Biochemist: The target is a nuclear transport factor 2 family protein from Weeksellaceae.

Target sequence: MKTILNTLLLIILNFTGTFNAQKTPLDTLNYLKQFEINKAQYINKPLSILLNNMTAIKPKTHWGDSNPNNKNAVVSTMFNFCEKYYTFNNAITMRITWDISFPRSEVEFPQNNNNFYYTNEEKLFYQDKIVKDISVYRR

Starting binder sequence: SKEIEFQIKIVKAFMKMNIKLLKKLKKDLKILKQIRKYYREEGKESEEDKRQNEELIKATKKLIFATTIPLILQTIVLIILIKNQ

Structure prediction before any mutation:
Amino acid sequence: MKTILNTLLLIILNFTGTFNAQKTPLDTLNYLKQFEINKAQYINKPLSILLNNMTAIKPKTHWGDSNPNNKNAVVSTMFNFCEKYYTFNNAITMRITWDISFPRSEVEFPQNNNNFYYTNEEKLFYQDKIVKDISVYRR
Amino acid sequence: SKEIEFQIKIVKAFMKMNIKLLKKLKKDLKILKQIRKYYREEGKESEEDKRQNEELIKATKKLIFATTIPLILQTIVLIILIKNQ
């Protein structure tokens, strides 16, 4: 009986060690891609619904994008999941297209004050805005 | 005996851990396969992203196998311990 228990404990310890090494088996791209693939449940709804379902990762920075014909209207926001200095190099991005564009001036004050970091102020600004499209990609 | 009761508690605790891990791995595999299907249908994603997805699928399948075997052994040991209680 003790020999069987000792053998089982050894086996369990080996696989527990494997489990600890694999605590984050999905990478950022594969984790976030599911929200693009399943976008139907988030479209035409407030951003807060999408972000509340993203329990494993939160945005770190945000960057507004406009059409060339109207640079003052933000039509989409790129949310990045890396530090600001790595945003344009191999960053994983979630682009949210808004149902109704908003003036760039509305986001500019908190964005400039917070150095493009996604803070509680940005959460309050975006949370009620209606999502029209979701795209996830590596830059 | 108290020793057997303690051994039963230990085996049950590790079985619970392995069941949780197995459920998570199966969920992750389902997500990864869904993404693989999407990449095959869309055709937009880089070969690097497709390769990374395939590597994660392989790794997750290996972990599911590596978790299932100990769970079977733990179940057998638990039955033996309960019979000798």
């Amino acid at each position: 009986m003790k020999t069987i228990l000792n053998t089982l404990l050894l086996i369990i310890l080996n696989f527990t060690g494997t489990f600890n090494a694999q605590k984050t088996p999905l990478d950022t791209l594969n984790y976030l891609k599911q929200f693009e693939i399943n976008k139907a449940q988030y479209i035409n709804k407030p951003l807060s619904i999408l972000l509340n379902n993203m329990t494993a990762i939160k945005p770190k920075t945000h960057w507004g994008d406009s059409n060339p014909n109207n640079k003052n209207a933000v039509v989409s926001t790129m949310f990045n999941f890396c530090e600001k200095y790595y945003t344009f190099n191999n960053a994983i991005t979630m682009r949210i297209t808004w149902d109704i564009s908003f003036p760039r001036s509305e986001v500019e004050f908190p964005q400039n004050n917070n150095n493009f970091y996604y803070t509680n102020e940005e959460k309050l600004f975006y949370q009620d805005k209606i999502v029209k499209d979701i795209s996830v990609y590596r830059r | 005996s108290k020793e057997i009761e303690f051994q039963i508690k230990i085996v049950k605790a590790f079985m619970k851990m392995n069941i949780k891990l197995l459920k998570k791995l199966k969920k992750d595999l389902k997500i990864l396969k869904q993404i693989r299907k999407y990449y095959r249908e869309e055709g937009k994603e880089s070969e690097e992203d497709k390769r990374q997805n395939e590597e994660l699928i392989k790794a997750t399948k290996k972990l599911i196998f590596a978790t299932t075997i100990p769970l079977i052994l733990q179940t057998i040991v638990l039955i033996i311990l309960i019979k000798n209680q």

Every structure and outcome here comes from computation rather than measurement.

What does a variant with E3K, Q34E and L63M do?

Structural biologist: It is predicted to bind about as well as the starting design, which remains the template. In the binder's first helix, position 3 has no lasting contact either way, while Glu34 loses the packing against target Ile37 and the hydrogen bond to Asn38 that glutamine provides. In the second helix, Met63 reaches target Gln22 and Pro25, unlike leucine. The loss and gain may cancel.

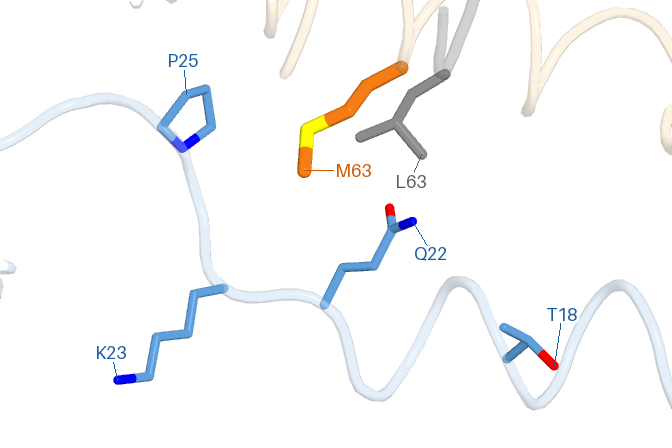
L63M beside target Gln22 and Pro25, with the old side chain gray, the new one orange and target residues blue. The close-ups each come from a single predicted structure, whose polar contacts are dashed; a bond that most other predictions lack is treated as absent in the text.

Biochemist: What about Q74H, in the second helix?

Structural biologist: The modelled interface is about as good as before, so the template stays. The binder settles into a different position, but neither glutamine nor histidine engages the target consistently.

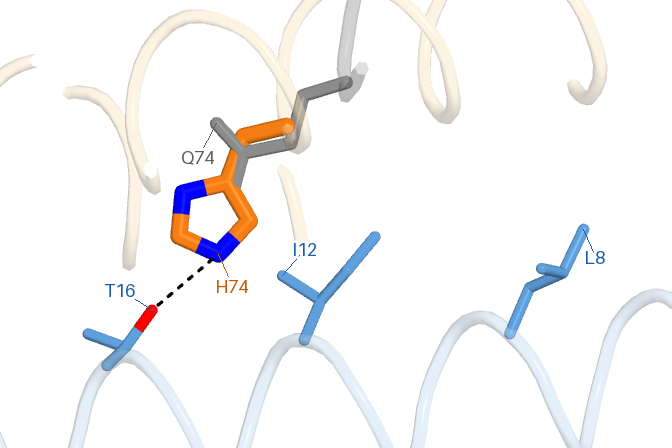
Q74H with target Leu8, Ile12 and Thr16.

Biochemist: And Y39T, L63A and A66L together?

Structural biologist: That variant is predicted to bind far worse, with no reliable placement on the target. In the template, binder Tyr39 lies against target Lys33, whereas Leu63 and Ala66 make no regular contact. Losing an aromatic ring beside lysine's long hydrocarbon stem is a plausible cause, though the replacements cannot be separated.

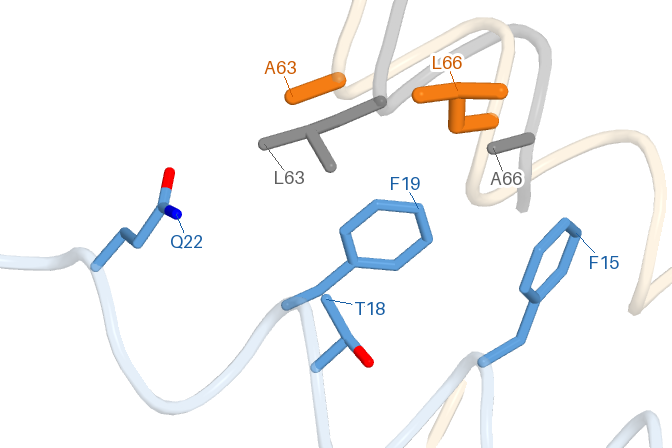
L63A and A66L with target Phe15, Thr18, Phe19 and Gln22.

Biochemist: How does the combination of Y38K, D49E and N53F fare?

Structural biologist: The modelled interface deteriorates sharply, and the complex becomes uncertain. All three original residues contact the target. Binder Tyr38 covers target Lys33 and Ile37 and hydrogen-bonds to Glu36. Binder Asp49 meets target Leu29 and forms a salt bridge with Arg138, and binder Asn53 hydrogen-bonds to target Asn30. Removing the ring, lengthening the acid or burying a polar partner under phenylalanine could each hurt.

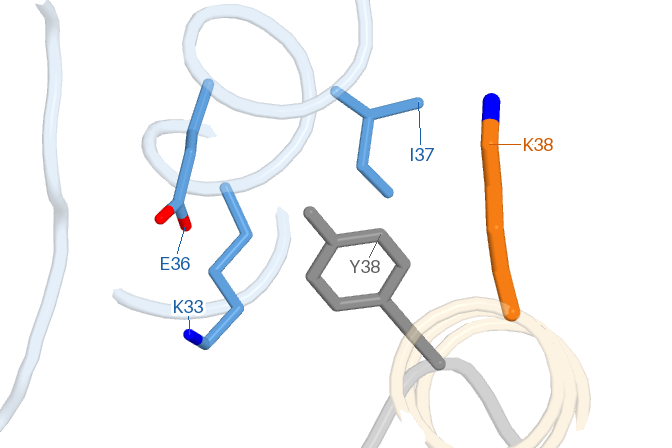
Y38K with target Lys33, Glu36 and Ile37.

Biochemist: What happens with K33E and T60A?

Structural biologist: The modelled interface improves, and this variant becomes the template. Binder position 33 stays out of contact with either charge. Ala60, in the second helix, rests against target Pro25, which threonine does not, and binder Asp28 gains a hydrogen bond to target Thr24. A smaller side chain may let the helix approach that loop, although the charge reversal could also contribute.

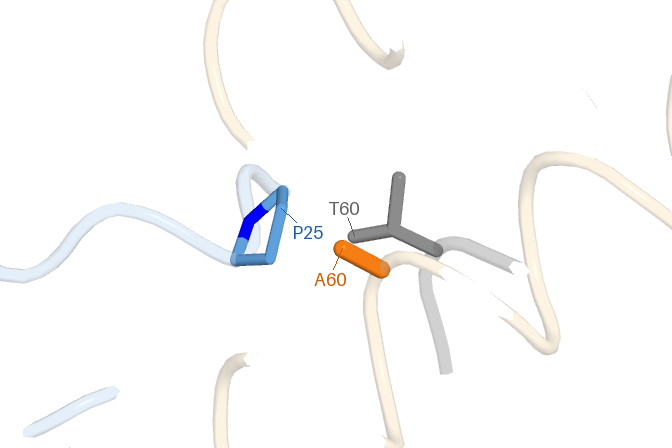
T60A with target Pro25.

Biochemist: Does F14L, in the first helix, change anything?

Structural biologist: Predicted binding is essentially unchanged, and the template is kept. Binder Phe14 has no persistent contact here, and leucine only grazes target Ile11 and Ile12. Either hydrophobic residue seems acceptable.

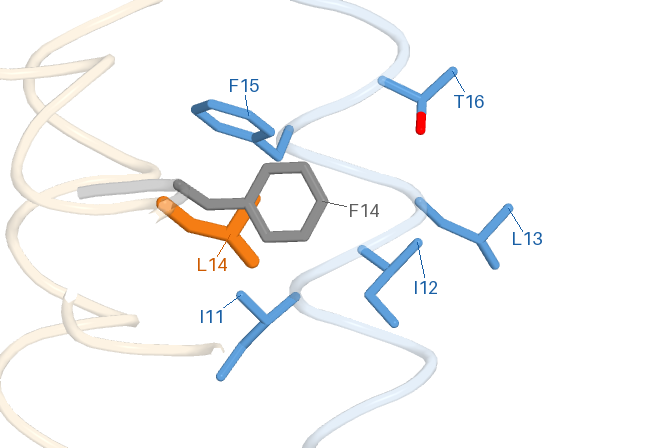
F14L with target Ile11, Ile12 and Leu13.

Biochemist: What comes of I31Q?

Structural biologist: The binder is predicted to bind much worse and can no longer be placed with confidence. Its Ile31, in the first helix, normally nestles against target Leu26 and Gln34. Glutamine puts a polar amide beside that leucine, and since this is the only replacement, the position appears to need a hydrophobic side chain.

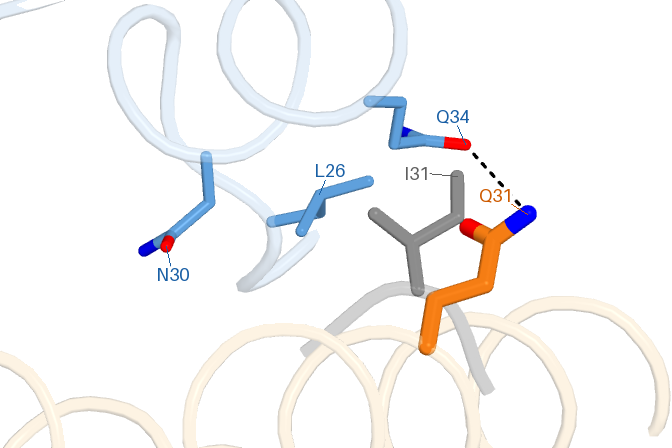
I31Q with target Leu26, Asn30 and Gln34.

Biochemist: And Y39W paired with P70T?

Structural biologist: The modelled interface deteriorates greatly. Binder Trp39 only skims target Asn30 and Lys33, where tyrosine sits firmly against the lysine. Binder Thr70 picks up target Phe19, binder Gln7 reaches target Asn6 and Leu9, and binder Glu45 moves away from the like-charged target Glu36. Those apparent gains do not compensate. The larger ring may fit poorly, but removing proline could also reshape the second helix.

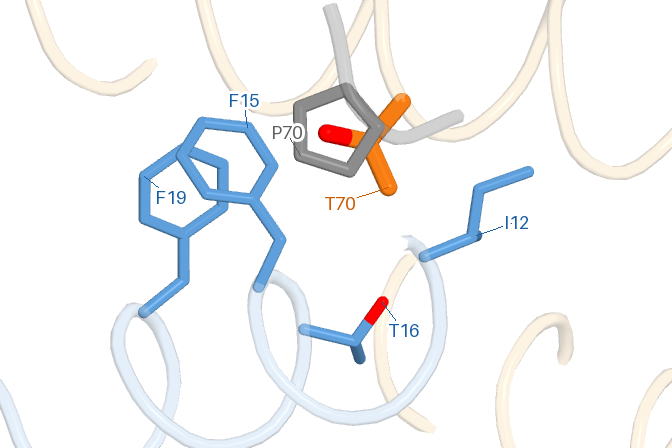
P70T with target Ile12, Phe15, Thr16 and Phe19.

Biochemist: What do K24E, I31L and N53V do together?

Structural biologist: They give a variant predicted to bind far worse. Binder Leu31 keeps isoleucine's contacts with target Leu26 and Gln34. However, Glu24 loses lysine's hydrogen bond to target Thr24, and Val53 cannot supply asparagine's bond to target Asn30. Binder Asp49 and Leu56 also lose their packing against target Leu29 and Asp27, respectively. The missing polar links are the likelier culprits.

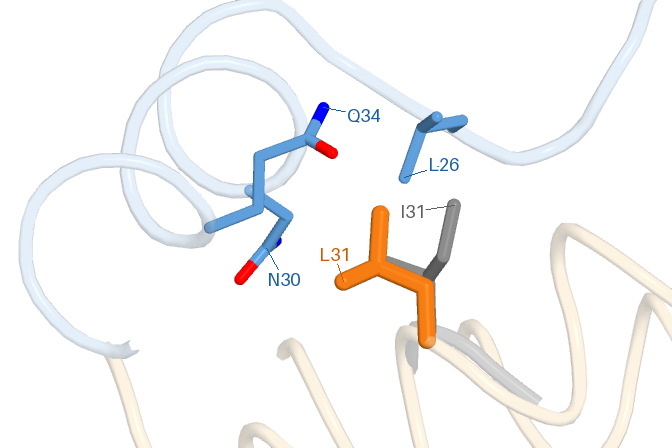
I31L with target Leu26, Asn30 and Gln34.

Biochemist: How about A66K alone?

Structural biologist: Here the modelled interface deteriorates. Alanine at this second-helix position makes no regular contact, and lysine merely brushes target Asn20. Farther away, binder Tyr39 and Lys44 engage target Glu36, but binder Gln34, Ile35 and Tyr38 lose contacts with target Asn38, Ile37 and Lys33, respectively. That looks like a poor trade, though the local contacts do not explain why it happens.

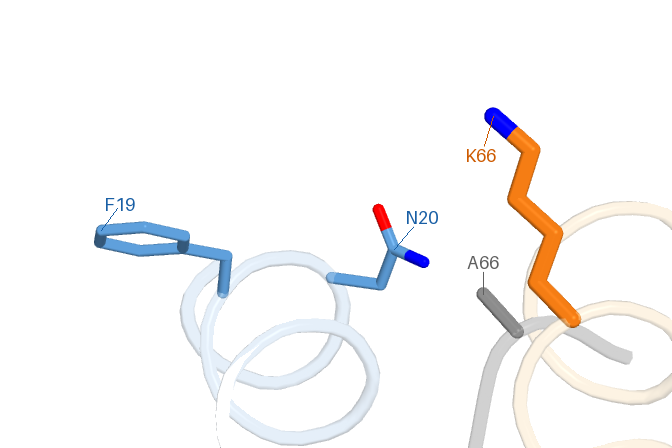
A66K with target Phe19 and Asn20.

Biochemist: What is the result of Q7R, L25T and L32F?

Structural biologist: This variant is predicted to bind much worse, without a dependable binding arrangement. In the template's first helix, Gln7 hardly reaches target Asn6, but Leu25 lies against target Pro25 and Leu32 against target Leu26 and Asn30. Smaller, polar threonine and bulkier phenylalanine could both disturb that fit, and no single replacement can be blamed.

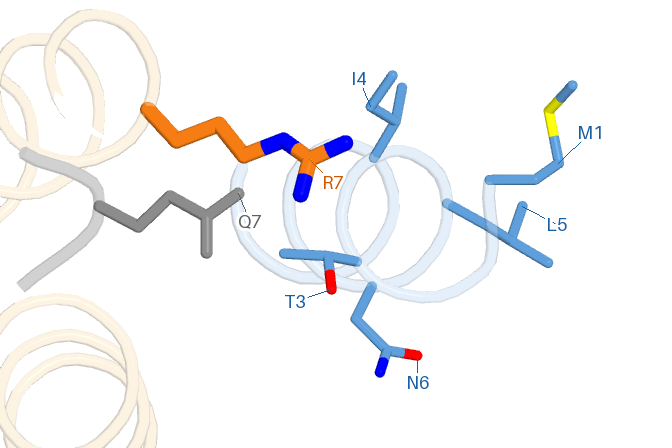
Q7R with target Thr3, Leu5 and Asn6.

Biochemist: And L56N, in the second helix?

Structural biologist: It is predicted to bind better and takes over as the template. Leucine simply leans on target Pro25 and Asp27. Asparagine keeps the proline contact and hydrogen-bonds to the Pro25 backbone, Asp27 and Asn30. An amide can both donate and accept hydrogen bonds, which probably suits this polar patch. The gain comes despite binder Lys24 and Asp28 losing their bonds to target Thr24, and binder Gln52 its bond to target Asp27.

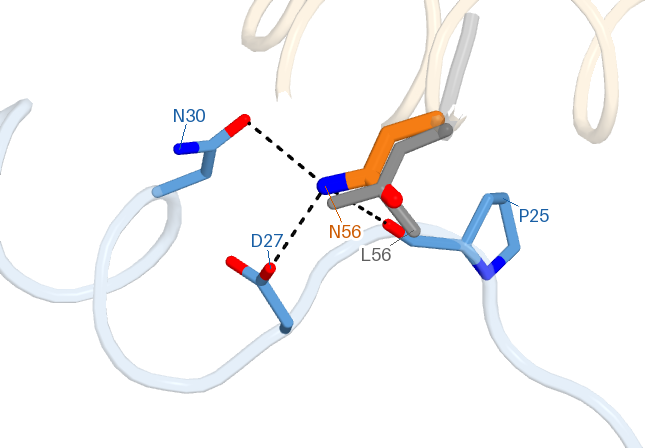
L56N with target Pro25, Asp27 and Asn30.

Biochemist: Where do L32M, Q52K and P70I lead?

Structural biologist: The modelled interface deteriorates, and the binder changes position. Its Met32 keeps target Pro25 and Leu26 but loses Asn30. Lys52 replaces a glutamine that scarcely meets target Asp27, and brings positive charge near target Arg138. Binder Tyr39 also leaves target Lys33. Repulsion and lost packing may outweigh the new contacts, which include binder Ile70 with target Phe15 and Phe19, and binder Ile10 with target Leu13.

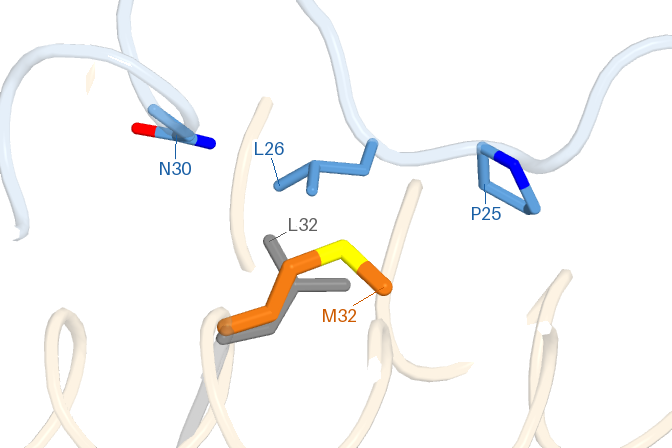
L32M with target Pro25, Leu26 and Asn30.

Biochemist: What about Q7A, K24R and I31L?

Structural biologist: Predicted binding holds level, so the template stands. Ala7 gives up only marginal contacts, and Arg24 hydrogen-bonds to the backbone of target Lys23. Binder Asp28 gains packing against target Pro25, while binder Asn56 loses its bond to that proline's backbone. Leu31 again preserves the contacts with target Leu26 and Gln34, suggesting that leucine is tolerated and was not the main problem alongside K24E and N53V.

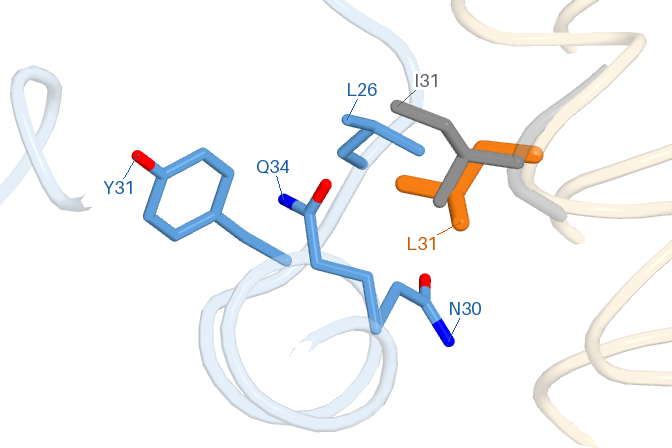
I31L with target Leu26, Asn30, Tyr31 and Gln34.

Biochemist: How do I35M and Y39D turn out?

Structural biologist: The variant is predicted to bind far worse, and no trustworthy complex emerges. In the template, binder Ile35 fits among target Asn30, Lys33 and Ile37, with binder Tyr39 against the same lysine. Aspartate might seem a natural partner for lysine, but it lacks the ring's broad surface, and flexible methionine may fill isoleucine's space poorly. Either could be responsible.

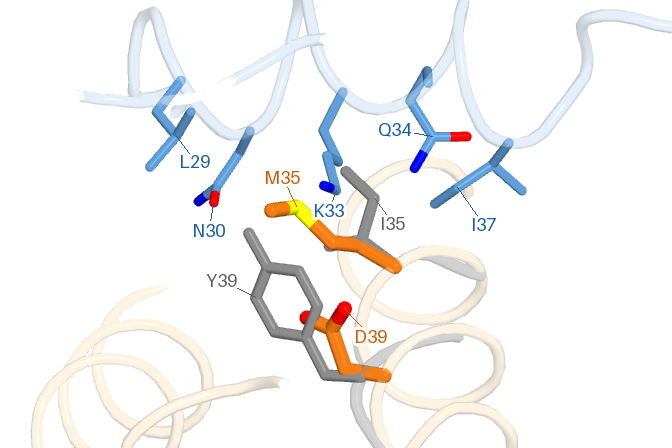
I35M and Y39D with target Asn30, Lys33 and Ile37.

Biochemist: And L21R, N53T and L63M?

Structural biologist: With these the modelled interface improves, giving a new template in which the binder sits somewhat differently. Leu21 contacts target Ala21, whereas Arg21 lies along target Asn20 and hydrogen-bonds to the backbones of Asn20 and Lys23. Thr53 keeps the bond to target Asn30, which the similarly shaped valine cannot make. Met63 settles against target Lys23 and Pro25, which leucine only grazes, and binder Asp28 engages target Thr24 and Pro25. A closer grip on this loop probably helps, but the credit cannot be divided.

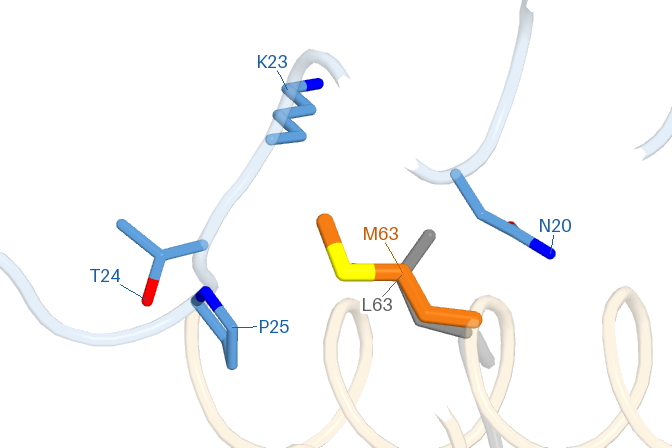
L63M with target Asn20, Lys23, Thr24 and Pro25.

Biochemist: What does T67V do?

Structural biologist: The modelled interface neither improves nor deteriorates appreciably, and the template is retained. Binder Thr67, in the second helix, hydrogen-bonds to target Asn20, while valine lacks the hydroxyl and just brushes target Ala21. That bond seems dispensable.

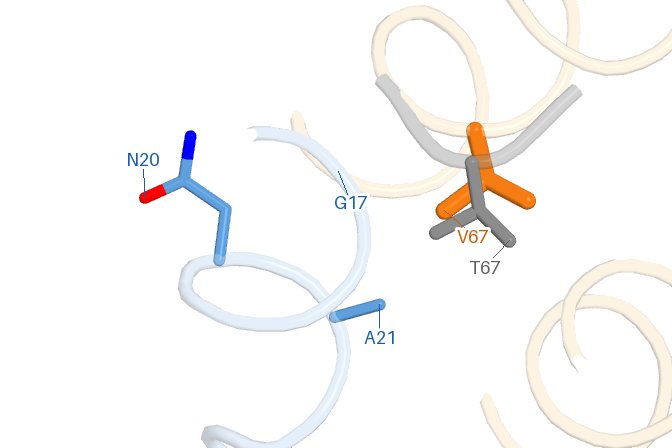
T67V with target Gly17, Asn20 and Ala21.

Biochemist: Which design is best overall?

Structural biologist: The one carrying L21R, K33E, N53T, L56N, T60A and L63M. It has a confidently modelled interface and is predicted to bind far better than the starting design.

Final binder sequence: SKEIEFQIKIVKAFMKMNIKRLKKLKKDLKILEQIRKYYREEGKESEEDKRQTEENIKAAKKMIFATTIPLILQTIVLIILIKNQ

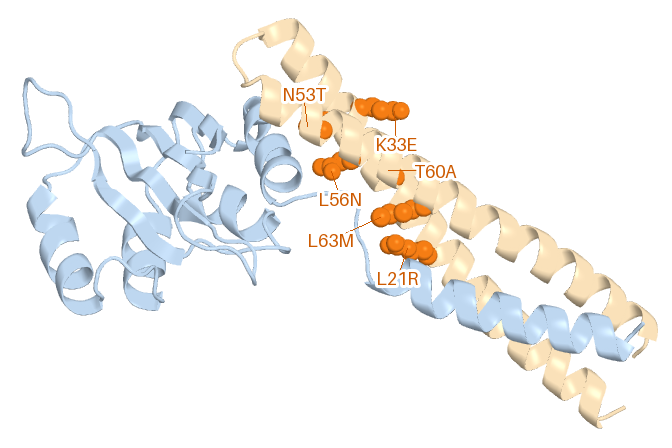
The final complex, with the target pale blue, the binder pale orange and side chains that differ from the start as orange spheres.

Biochemist: So what does this target want from a binder?

Structural biologist: The predictions favor a hydrophobic face on the first helix, laid against the target from Pro25 to Ile37. Binder position 31 has the clearest requirement, accepting isoleucine or leucine but not glutamine. Leu25, Leu32, Ile35, Tyr38 and Tyr39 complete that face. Every variant replacing one of them is predicted to bind worse, though always with other replacements present.

On the polar side, the predictions favor an amide at binder position 56 for target Asp27, Asn30 and the Pro25 backbone, and asparagine or threonine at 53 for target Asn30. Binder Glu45 and Asp49 supply negative charge opposite target Lys33 and Arg138. Around the target loop from Lys23 to Pro25, the improved designs use a small Ala60, a flexible Met63 and an Arg21 that reaches the backbone, although none is shown to help alone.

The models argue against glutamine at binder position 31 and lysine at 66, and less directly against positive charge near target Arg138 or a nonpolar side chain at binder position 53. Extra contacts with the target's N-terminal helix do not rescue variants that loosen the contact with its Lys33, so the predictions favor preserving that central packing first.